# Recognizing an RWP-RK Domain with a Nanobody

A binder for this site has to suit a chemically mixed surface, where glutamates lie among lysine and arginine side chains, next to exposed tyrosines and methionines. Charged groups give up water reluctantly, while nonpolar groups need a partner of matching shape. The target is an RWP-RK domain-containing protein from the NPAAA clade, possibly a single domain of it, and the binder is a nanobody. All structures and outcomes here are computed predictions, not assay results.

Target sequence: MLSRKTVSEYFYMPISQAARELNVGLTHLKKRCRELGIQRWPHRKLMSLQTLIKNIQEQGEGYENDEKIRAAIEVLEREKRMVEEMPDLQLGDNTRRLRQACFKANYKKRKLMGMHEVHETTISP

Starting nanobody: DVQLQASGGGSVQAGGSLRLSCVASQNLYDFHLMGWYRQVPGSQRERVALIGRHSVNVAGSVEGRFTISRDNAKNSIYLQMNNLKPEDSAVYYCRAYNFHDYWGQGTQVTVSS

Co-folded model of the target and the binder:
């Protein structure tokens, strides 16, 4: 019987890969997830958080000891752990704000490299 | 860059024991799953044992004989292999996963009758 803790170890890969790694059928794993109260497999959500952490680390190169950068990364690492415990969790406002800030910074970087400036710099994902 | 170094293979008689070690180049908390696979020539790698932060998964063919463990302070995982059988002879590979797969070099285990 697949426990909640065992299943959560595989959240960091697509569900089809998780089924292979667990040596169970994909339909069986999906049924087990429903029994455990997991409505959506959280791989994409976890990938989004990891990508955001990476973007913050890249934007903070040279400022690694900055307390705001370290605190932002700690918040996101905590959010990843919370998703492991509650995979259907909606990400908090601080995570949304950090994602938006990173998206704007990357847009400005691409604009500088593309040699074109636009009036409004906010782009929704 | 992630590096995994496996060691501890060798030759033993059936019924003997070996302990495999795999040292990672970084903190084990960076990996969601780690473990051991084995391969004989002409076959695909097969899972032997995986260890996560909260769980262990051991293949049925070695259940009760093999034990996987972790030492975070040494950035290492281990495979204790007891009551070895000739069919356990294979190259054993260490694996780590954190969105990407990382594999170590193999270490040969040979079990003679």
């Amino acid at each position: 019987m697949l426990s909640r803790k065992t299943v959560s170890e595989y959240f960091y890969m697509p569900i089809s890969q998780a089924a292979r790694e667990l040596n169970v059928g994909l339909t069986h794993l999906k049924k087990r997830c429903r029994e455990l109260g997991i409505q959506r497999w959280p791989h994409r959500k976890l990938m989004s958080l990891q990508t955001l952490i990476k973007n913050i680390q890249e934007q903070g190169e040279g400022y690694e000891n900055d307390e705001k950068i370290r605190a932002a990364i700690e918040v996101l690492e905590r959010e990843k752990r919370m998703v492991e415990e509650m995979p259907d969790l909606q990400l908090g406002d601080n995570t949304r704000r950090l994602r938006q800030a990173c998206f704007k910074a990357n847009y400005k970087k691409r604009k500088l490299m593309g040699m074109h400036e636009v009036h409004e710099t906010t782009i929704s994902p | 860059d992630v590096q995994l170094q496996a060691s501890g293979g060798g030759s033993v008689q059936a019924g003997g024991s070996l302990r495999l070690s795999c040292v990672a180049s970084q903190n084990l908390y960076d990996f969601h799953l780690m473990g051991w696979y084995r391969q004989v020539p002409g076959s695909q790698r097969e899972r032997v044992a995986l260890i996560g932060r909260h769980s262990v998964n051991v293949a049925g063919s070695v259940e009760g004989r093999f034990t996987i463990s972790r030492d975070n302070a040494k950035n290492s995982i281990y495979l204790q292999m007891n009551n070895l059988k000739p069919e356990d002879s294979a190259v054993y590979y260490c694996r780590a996963y954190n969105f990407h797969d990382y594999w170590g070099q193999g270490t040969q285990v040979t079990v003679s009758s």

Residues are numbered sequentially along each chain, not by an antibody scheme. Every mutation is in the binder, and each design is compared with the working design, the best one up to that point.

In the starting model, the binder's CDR1 loop meets target Tyr10 and Tyr12, and CDR2 lies along target Lys5, Thr6 and Glu9. CDR3 reaches target Tyr12, Met13 and the helix bearing Leu46, Met47 and Gln50. Binder Arg53 and Arg95 form salt bridges with target Glu84 and Glu21, respectively.

## 1. Design with p.Gly52Gln and p.Tyr97Phe

With p.Gly52Gln in CDR2 and p.Tyr97Phe in CDR3, the modelled interaction gets much weaker, and no reliable complex emerges. Binder Gly52 only grazes target Glu9, while Tyr97 rests against target Tyr12 and Met13 and hydrogen-bonds to the Tyr12 backbone. Added bulk at 52 or the missing hydroxyl at 97 could be responsible. Neither mutation is kept.

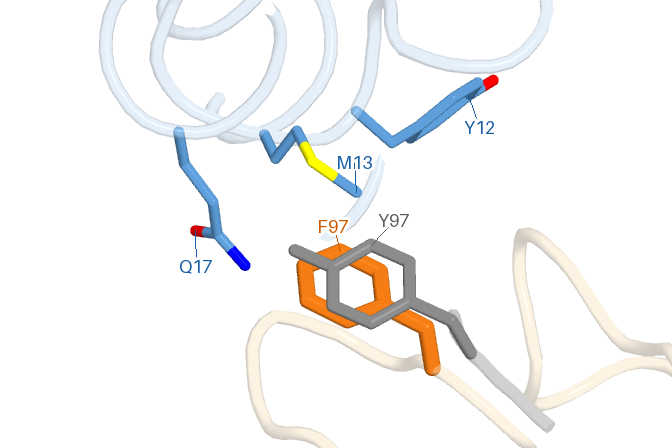
The p.Tyr97Phe mutation, old side chain in gray and new in orange, with target Tyr12, Met13 and Gln17 in blue. Each close-up shows one of several predicted models, with close polar atoms joined by dashes; the text counts only contacts that most of the models share.

## 2. Design with p.His54Lys

The CDR2 mutation p.His54Lys leaves the modelled interaction essentially unchanged. Lysine retains the contact with target Lys5 and the backbone hydrogen bond to target Glu9. It gives up histidine's packing against Glu9 and gains a salt bridge to target Glu85, an exchange that may simply balance. His54 stays.

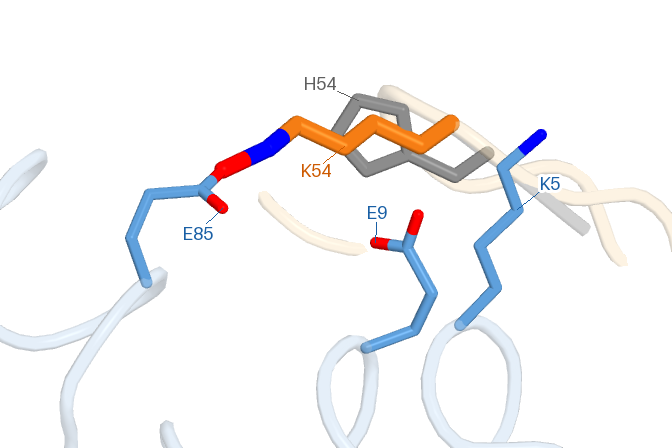
The p.His54Lys mutation with target Lys5, Glu9 and Glu85.

## 3. Design with p.Leu33Ile and p.Gly52Ser

Combining p.Leu33Ile in CDR1 with p.Gly52Ser in CDR2 makes no appreciable difference to the prediction. Isoleucine touches target Tyr10, as leucine does, and also reaches target Met13, while serine hydrogen-bonds to target Glu9. Possibly offsetting this, binder Tyr37 loses its hydrogen bond to target Glu21, and binder Ser55 its backbone bond to Glu9. The starting design is retained.

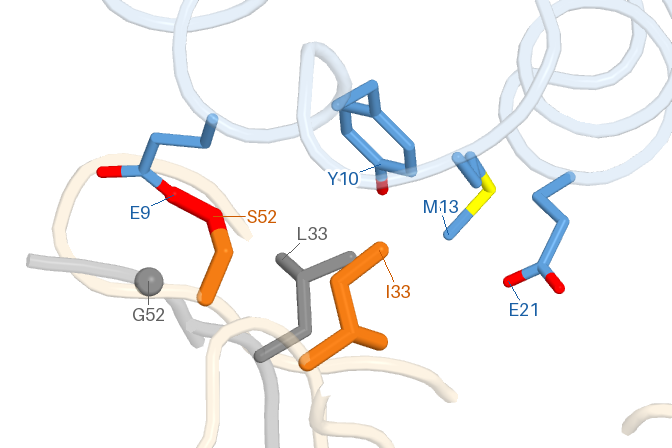
The p.Leu33Ile and p.Gly52Ser mutations with target Glu9, Tyr10, Met13 and Glu21.

## 4. Design with p.Asn98Tyr

After p.Asn98Tyr in CDR3, the modelled interaction gets much stronger. Asparagine has no persistent partner, whereas tyrosine lies against target Tyr12 and Gln50 and hydrogen-bonds to target Gln50 and Lys80. A large ring with a polar tip plausibly suits this border between aromatic and polar surface.

Elsewhere, binder His32 gains a hydrogen bond to target Glu84 and binder Tyr97 reaches target Gln17, while binder Tyr37 and Ser55 lose contacts. This becomes the working design.

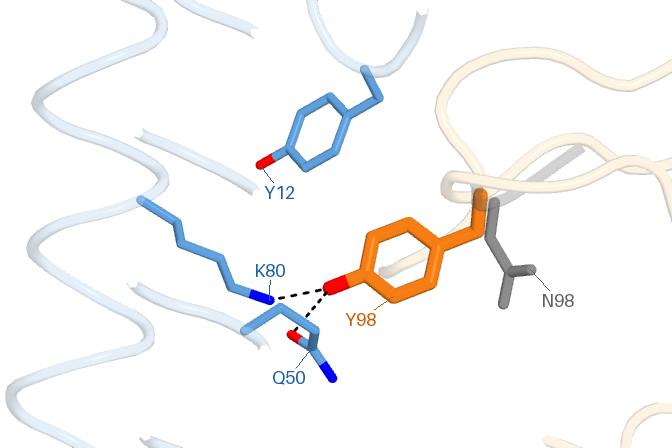
The p.Asn98Tyr mutation with target Tyr12, Gln50 and Lys80.

## 5. Design with p.Tyr97Phe

On its own, p.Tyr97Phe is disfavored by the calculation. The CDR3 ring keeps target Met13 but trades target Tyr12 and Gln17 for Glu21, and binder Arg53 loses its salt bridge to target Glu84. The hydroxyl may help seat the ring, although it makes no steady hydrogen bond in the working design. Tyr97 stays.

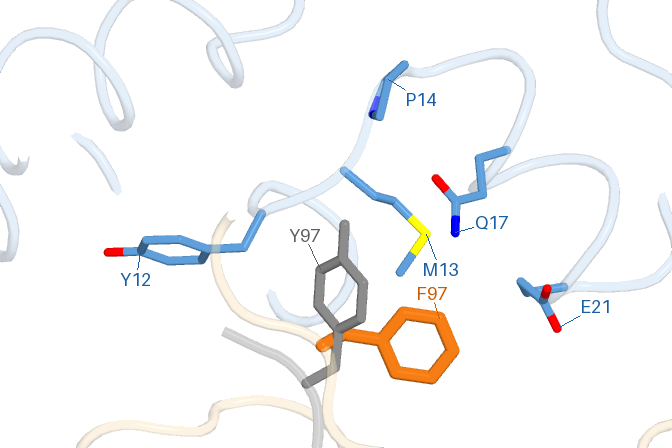
The p.Tyr97Phe mutation with target Tyr12, Met13, Gln17 and Glu21.

## 6. Design with p.Leu33Gln

Introducing p.Leu33Gln into CDR1 weakens the modelled interaction. Leucine lies against target Glu9 and Tyr10; glutamine keeps only Tyr10, adding a hydrogen bond to it. That bond may not repay the cost of stripping water from an amide, and the mutation is dropped.

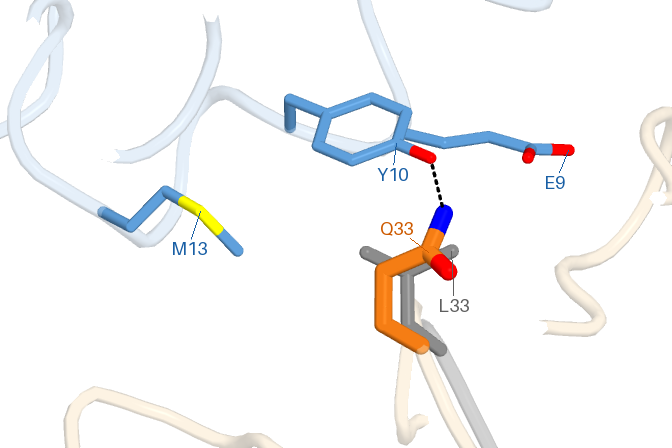
The p.Leu33Gln mutation with target Glu9, Tyr10 and Met13.

## 7. Design with p.Leu33Val and p.His54Glu

The calculation disfavors p.Leu33Val together with p.His54Glu. The shorter valine touches target Tyr10 but no longer Glu9. Glutamate forms a salt bridge with target Lys5, yet also brings negative charge toward an acidic region. Binder Arg47, in the framework, loses its hydrogen bond to the backbone of target Glu21. The two mutations' effects cannot be separated, and both are discarded.

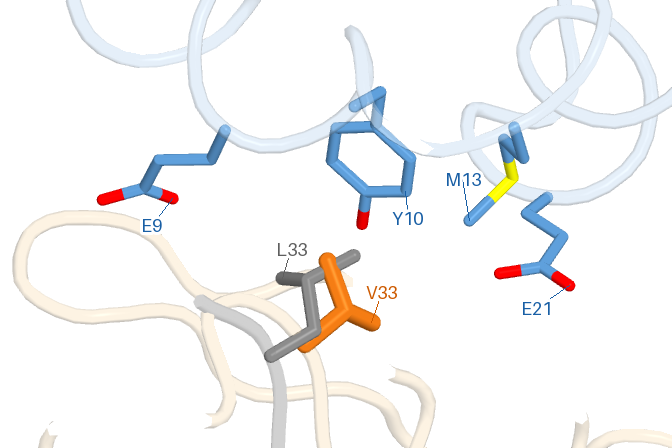
The p.Leu33Val mutation with target Glu9, Tyr10, Met13 and Glu21.

## 8. Design with p.His32Pro and p.His54Lys

With p.His32Pro in CDR1 and p.His54Lys in CDR2, the modelled interaction gets stronger. Proline keeps histidine's contact with target Tyr12 but gives up those with target Glu84, and lysine again pairs with target Glu85. Binder Arg53 now lies against target Glu84 and Arg81, despite sharing the latter's charge.

Proline may stiffen the loop, but it is not tested alone, and the neutral result for lysine in design 2 comes from a different background. The credit goes to the pair, and both join Tyr98 in the working design.

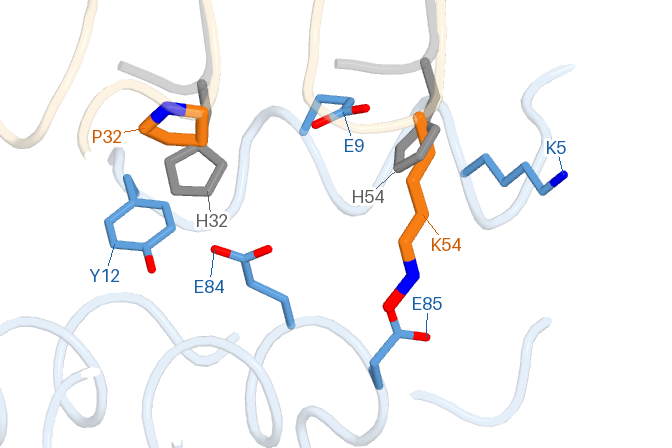
The p.His32Pro and p.His54Lys mutations with target Lys5, Glu9, Tyr12, Glu84 and Glu85.

## 9. Design with p.Asp30Thr and p.Phe99Ile

Pairing p.Asp30Thr in CDR1 with p.Phe99Ile in CDR3 is strongly disfavored, leaving no dependable binding geometry. Removing binder Asp30 from beside target Glu77 should ease repulsion. Suspicion therefore leans toward the loss of Phe99, whose ring spans target Tyr12, Leu46, Met47 and Gln50, though neither mutation is isolated. The working design stands.

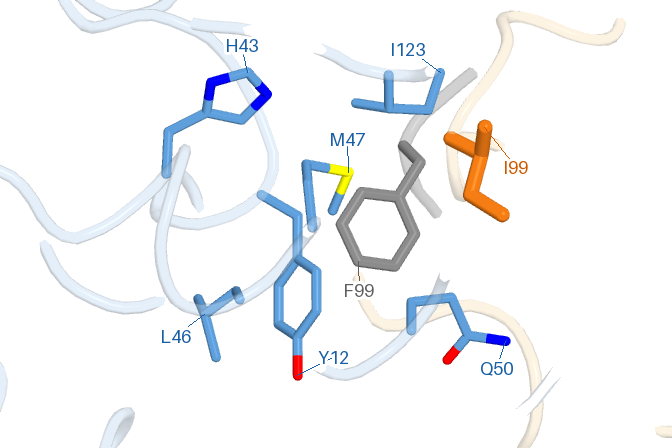
The p.Phe99Ile mutation with target Tyr12, Leu46, Met47 and Gln50.

## 10. Design with p.Leu33Tyr and p.Tyr97Phe

The modelled interaction gets far weaker with p.Leu33Tyr and p.Tyr97Phe, and the binder's placement becomes uncertain. A ring at 33 might crowd target Tyr10, where leucine sits. However, phenylalanine at 97 is already unfavorable alone in design 5, so crowding remains conjecture. Neither is adopted.

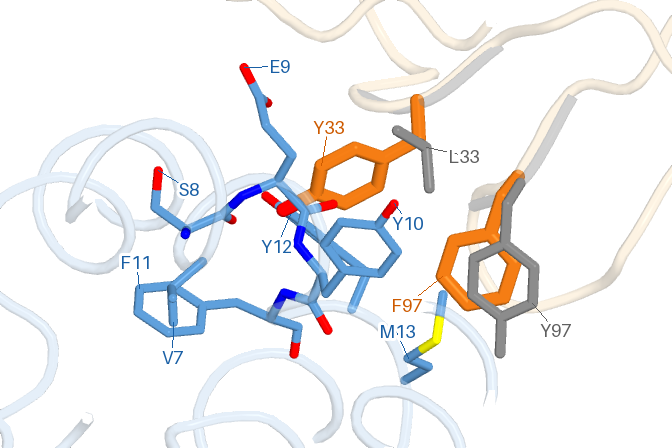
The p.Leu33Tyr and p.Tyr97Phe mutations, laid onto the earlier pose, with target Glu9, Tyr10, Tyr12 and Met13.

## 11. Design with p.Leu33Val

As a single mutation, p.Leu33Val gives a weaker modelled interaction. Valine keeps target Tyr10 and even adds Glu9, but binder Arg53 stops resting against target Arg81 and Glu84, and binder Ser55 loses its backbone bond to Glu9. The shorter side chain may shift how neighboring CDR2 settles. Leu33 stays.

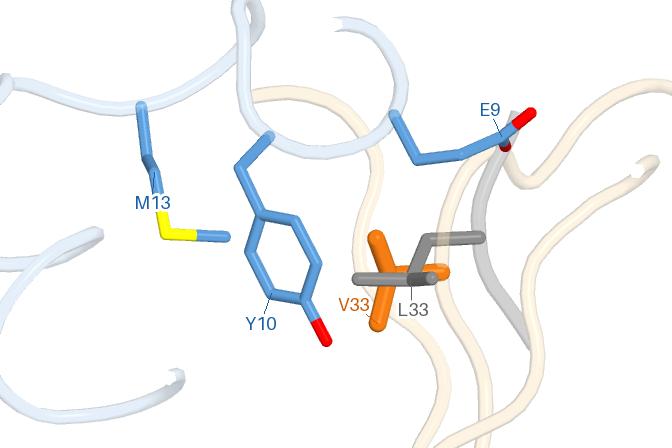
The p.Leu33Val mutation with target Glu9, Tyr10 and Met13.

## 12. Design with p.Pro32Ser and p.Asp101Glu

The calculation strongly disfavors p.Pro32Ser in CDR1 combined with p.Asp101Glu in CDR3. Serine still touches target Tyr12, and glutamate, like aspartate, sits near the similarly charged target Glu21. The contacts thus do not explain the loss; a looser loop or a longer-reaching negative charge are only possibilities. Both mutations are set aside.

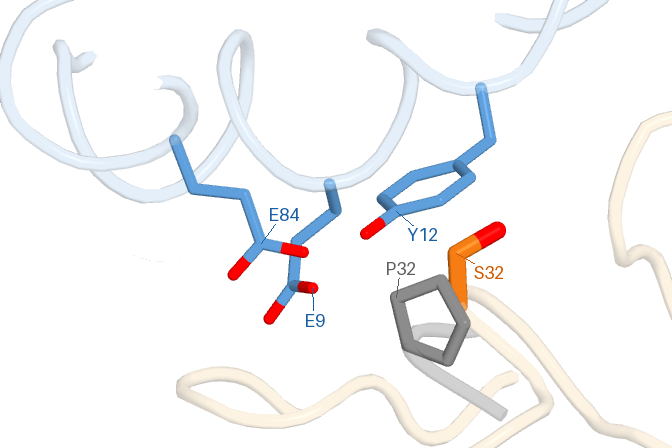
The p.Pro32Ser mutation with target Glu9, Tyr12 and Glu84.

## 13. Design with p.Tyr97Phe

In the current background, p.Tyr97Phe makes the modelled interaction much weaker, with no trustworthy arrangement of the complex. Binder Tyr97 lies against target Tyr12, Met13 and Gln17. As in design 5, removing only its hydroxyl is costly, although the contacts do not show why. Tyrosine is retained.

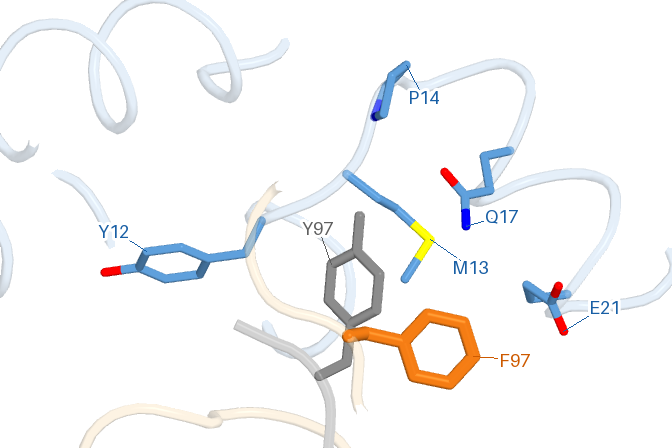
The p.Tyr97Phe mutation with target Tyr12, Met13, Pro14 and Gln17.

## 14. Design with p.Tyr98His

The calculation is about indifferent to p.Tyr98His. Histidine preserves the contact with target Tyr12 and the hydrogen bond to target Lys80, and it touches target Gln50 instead of hydrogen-bonding to it. A smaller polar ring can apparently do much the same job. With no gain, Tyr98 remains.

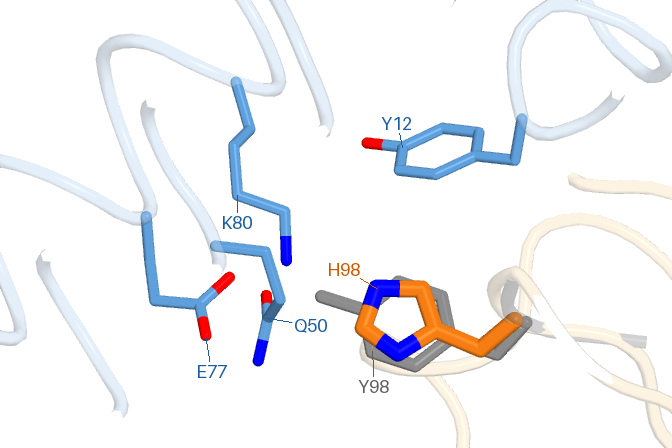
The p.Tyr98His mutation with target Tyr12, Gln50, Glu77 and Lys80.

## 15. Design with p.Tyr29Gln and p.Tyr98Trp

Making p.Tyr29Gln in CDR1 alongside p.Tyr98Trp greatly weakens the modelled interaction, and no convincing complex forms. Binder Tyr29 lies against target Arg81 and hydrogen-bonds to it through the backbone; glutamine lacks its ring. Tryptophan is bulkier than Tyr98 and lacks a hydroxyl to offer target Gln50 and Lys80. Either could account for the result, and neither is kept.

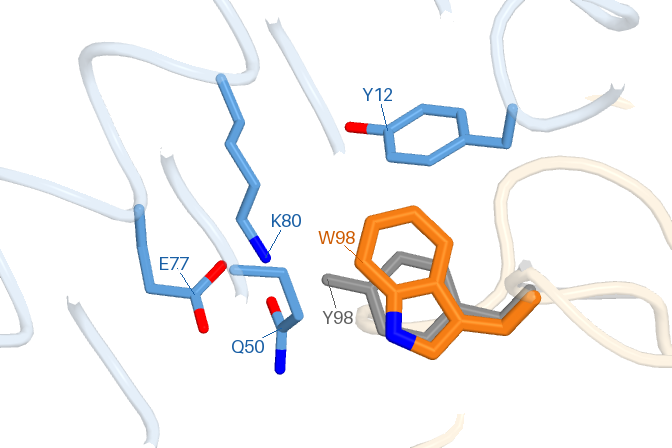
The p.Tyr98Trp mutation, laid onto the earlier pose, with target Tyr12, Gln50, Glu77 and Lys80.

## 16. Design with p.Leu33Ser and p.Leu50Phe

With p.Leu33Ser in CDR1 and p.Leu50Phe in CDR2, the modelled interaction holds roughly steady. Serine gives up target Tyr10 and hydrogen-bonds to the backbone of target Glu9. Phenylalanine covers both residues, whereas Leu50 only brushes Tyr10. The ring may take over the nonpolar role of Leu33, but the working design is not replaced.

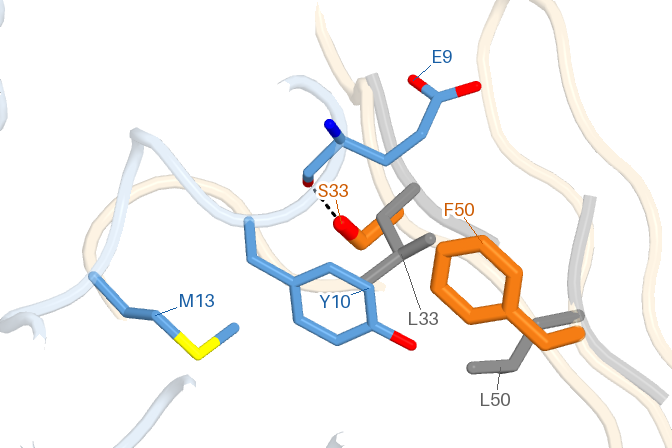
The p.Leu33Ser and p.Leu50Phe mutations with target Glu9, Tyr10 and Met13.

## 17. Design with p.Arg53Asn

The CDR2 mutation p.Arg53Asn is heavily disfavored, and the binder cannot be placed with confidence. Arginine forms a salt bridge with target Glu84, lies along target Arg81 and hydrogen-bonds through its backbone to target Glu9. Asparagine could keep the backbone bond but has neither the reach nor the charge. Arg53 stays.

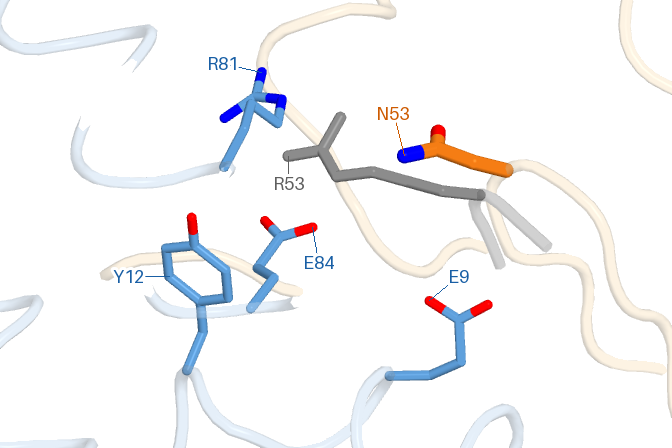
The p.Arg53Asn mutation, laid onto the earlier pose, with target Glu9, Tyr12, Arg81 and Glu84.

## 18. Design with p.Arg53Gln

Under p.Arg53Gln, the modelled interaction gets much weaker, again without a well-defined complex. Glutamine is longer than asparagine but still neutral and shorter than arginine. Pairing with target Glu84 therefore seems to need arginine's charge, its full length, or both. The mutation is dropped.

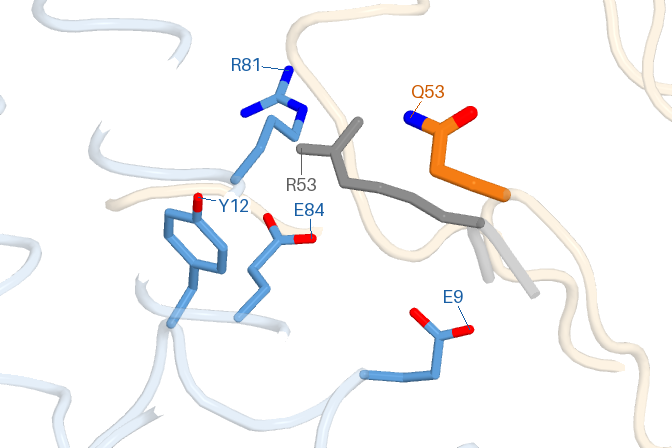
The p.Arg53Gln mutation, laid onto the earlier pose, with target Glu9, Tyr12, Arg81 and Glu84.

## 19. Design with p.Arg53Ser and p.Phe99Tyr

Together, p.Arg53Ser and p.Phe99Tyr are strongly disfavored and yield no credible binding mode. Serine cannot form the salt bridge to target Glu84, which may suffice as an explanation given designs 17 and 18. The effect of adding a hydroxyl near target Leu46 and Met47 remains unknown. Neither mutation is carried forward.

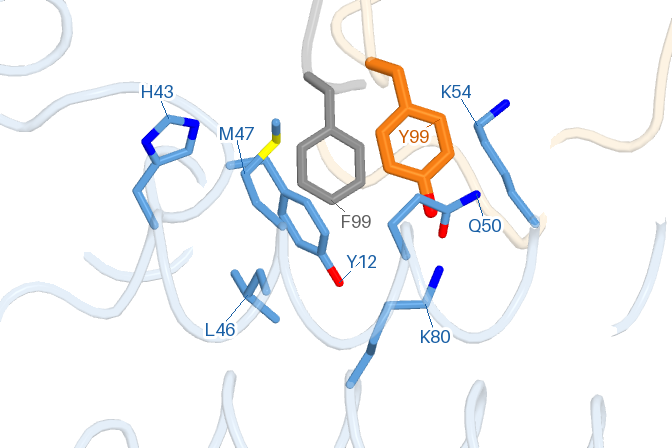
The p.Phe99Tyr mutation, laid onto the earlier pose, with target Tyr12, Leu46, Met47 and Gln50.

## What the target asks of a binder

The best overall is design 8, carrying p.His32Pro, p.His54Lys and p.Asn98Tyr. Its interface is confidently predicted, and its modelled interaction is much stronger than that of the starting nanobody.

Final sequence: DVQLQASGGGSVQAGGSLRLSCVASQNLYDFPLMGWYRQVPGSQRERVALIGRKSVNVAGSVEGRFTISRDNAKNSIYLQMNNLKPEDSAVYYCRAYYFHDYWGQGTQVTVSS

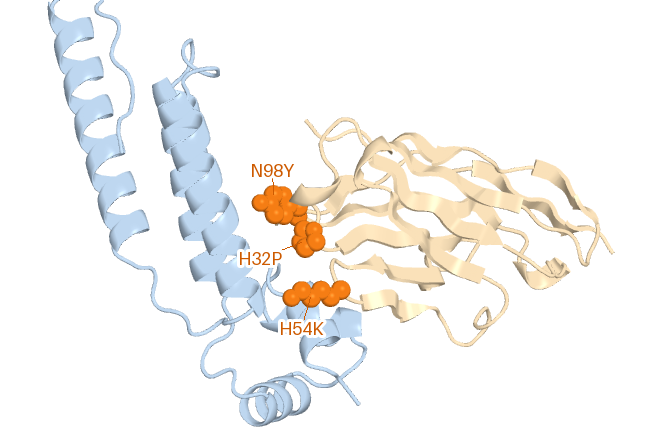
The final complex, with the target in pale blue, the binder in pale orange and side chains that differ from the start as orange spheres.

The predictions favor a cluster of rings around target Tyr12. Binder position 97 prefers tyrosine to phenylalanine, and 98 suits a hydrogen-bonding ring, tyrosine or histidine, that reaches target Lys80. Phe99 covers the nonpolar patch at target Leu46 and Met47, and Tyr29 lies against target Arg81, although neither is tested alone. Target Tyr10 appears to want nonpolar cover, from leucine at 33 or perhaps phenylalanine at 50.

Around this core, the models place long, positive side chains opposite the target's glutamates: Arg53 at Glu84, Lys54 at Glu85 and the untested Arg95 at Glu21. Lys54 is favored in company with Pro32, and the CDR2 backbone hydrogen-bonds to target Glu9.

The calculations argue against shorter, neutral replacements for Arg53, phenylalanine at 97, and valine or glutamine at 33. They also caution against judging a mutation by a new hydrogen bond or salt bridge alone, since such gains often accompany losses elsewhere in the interface.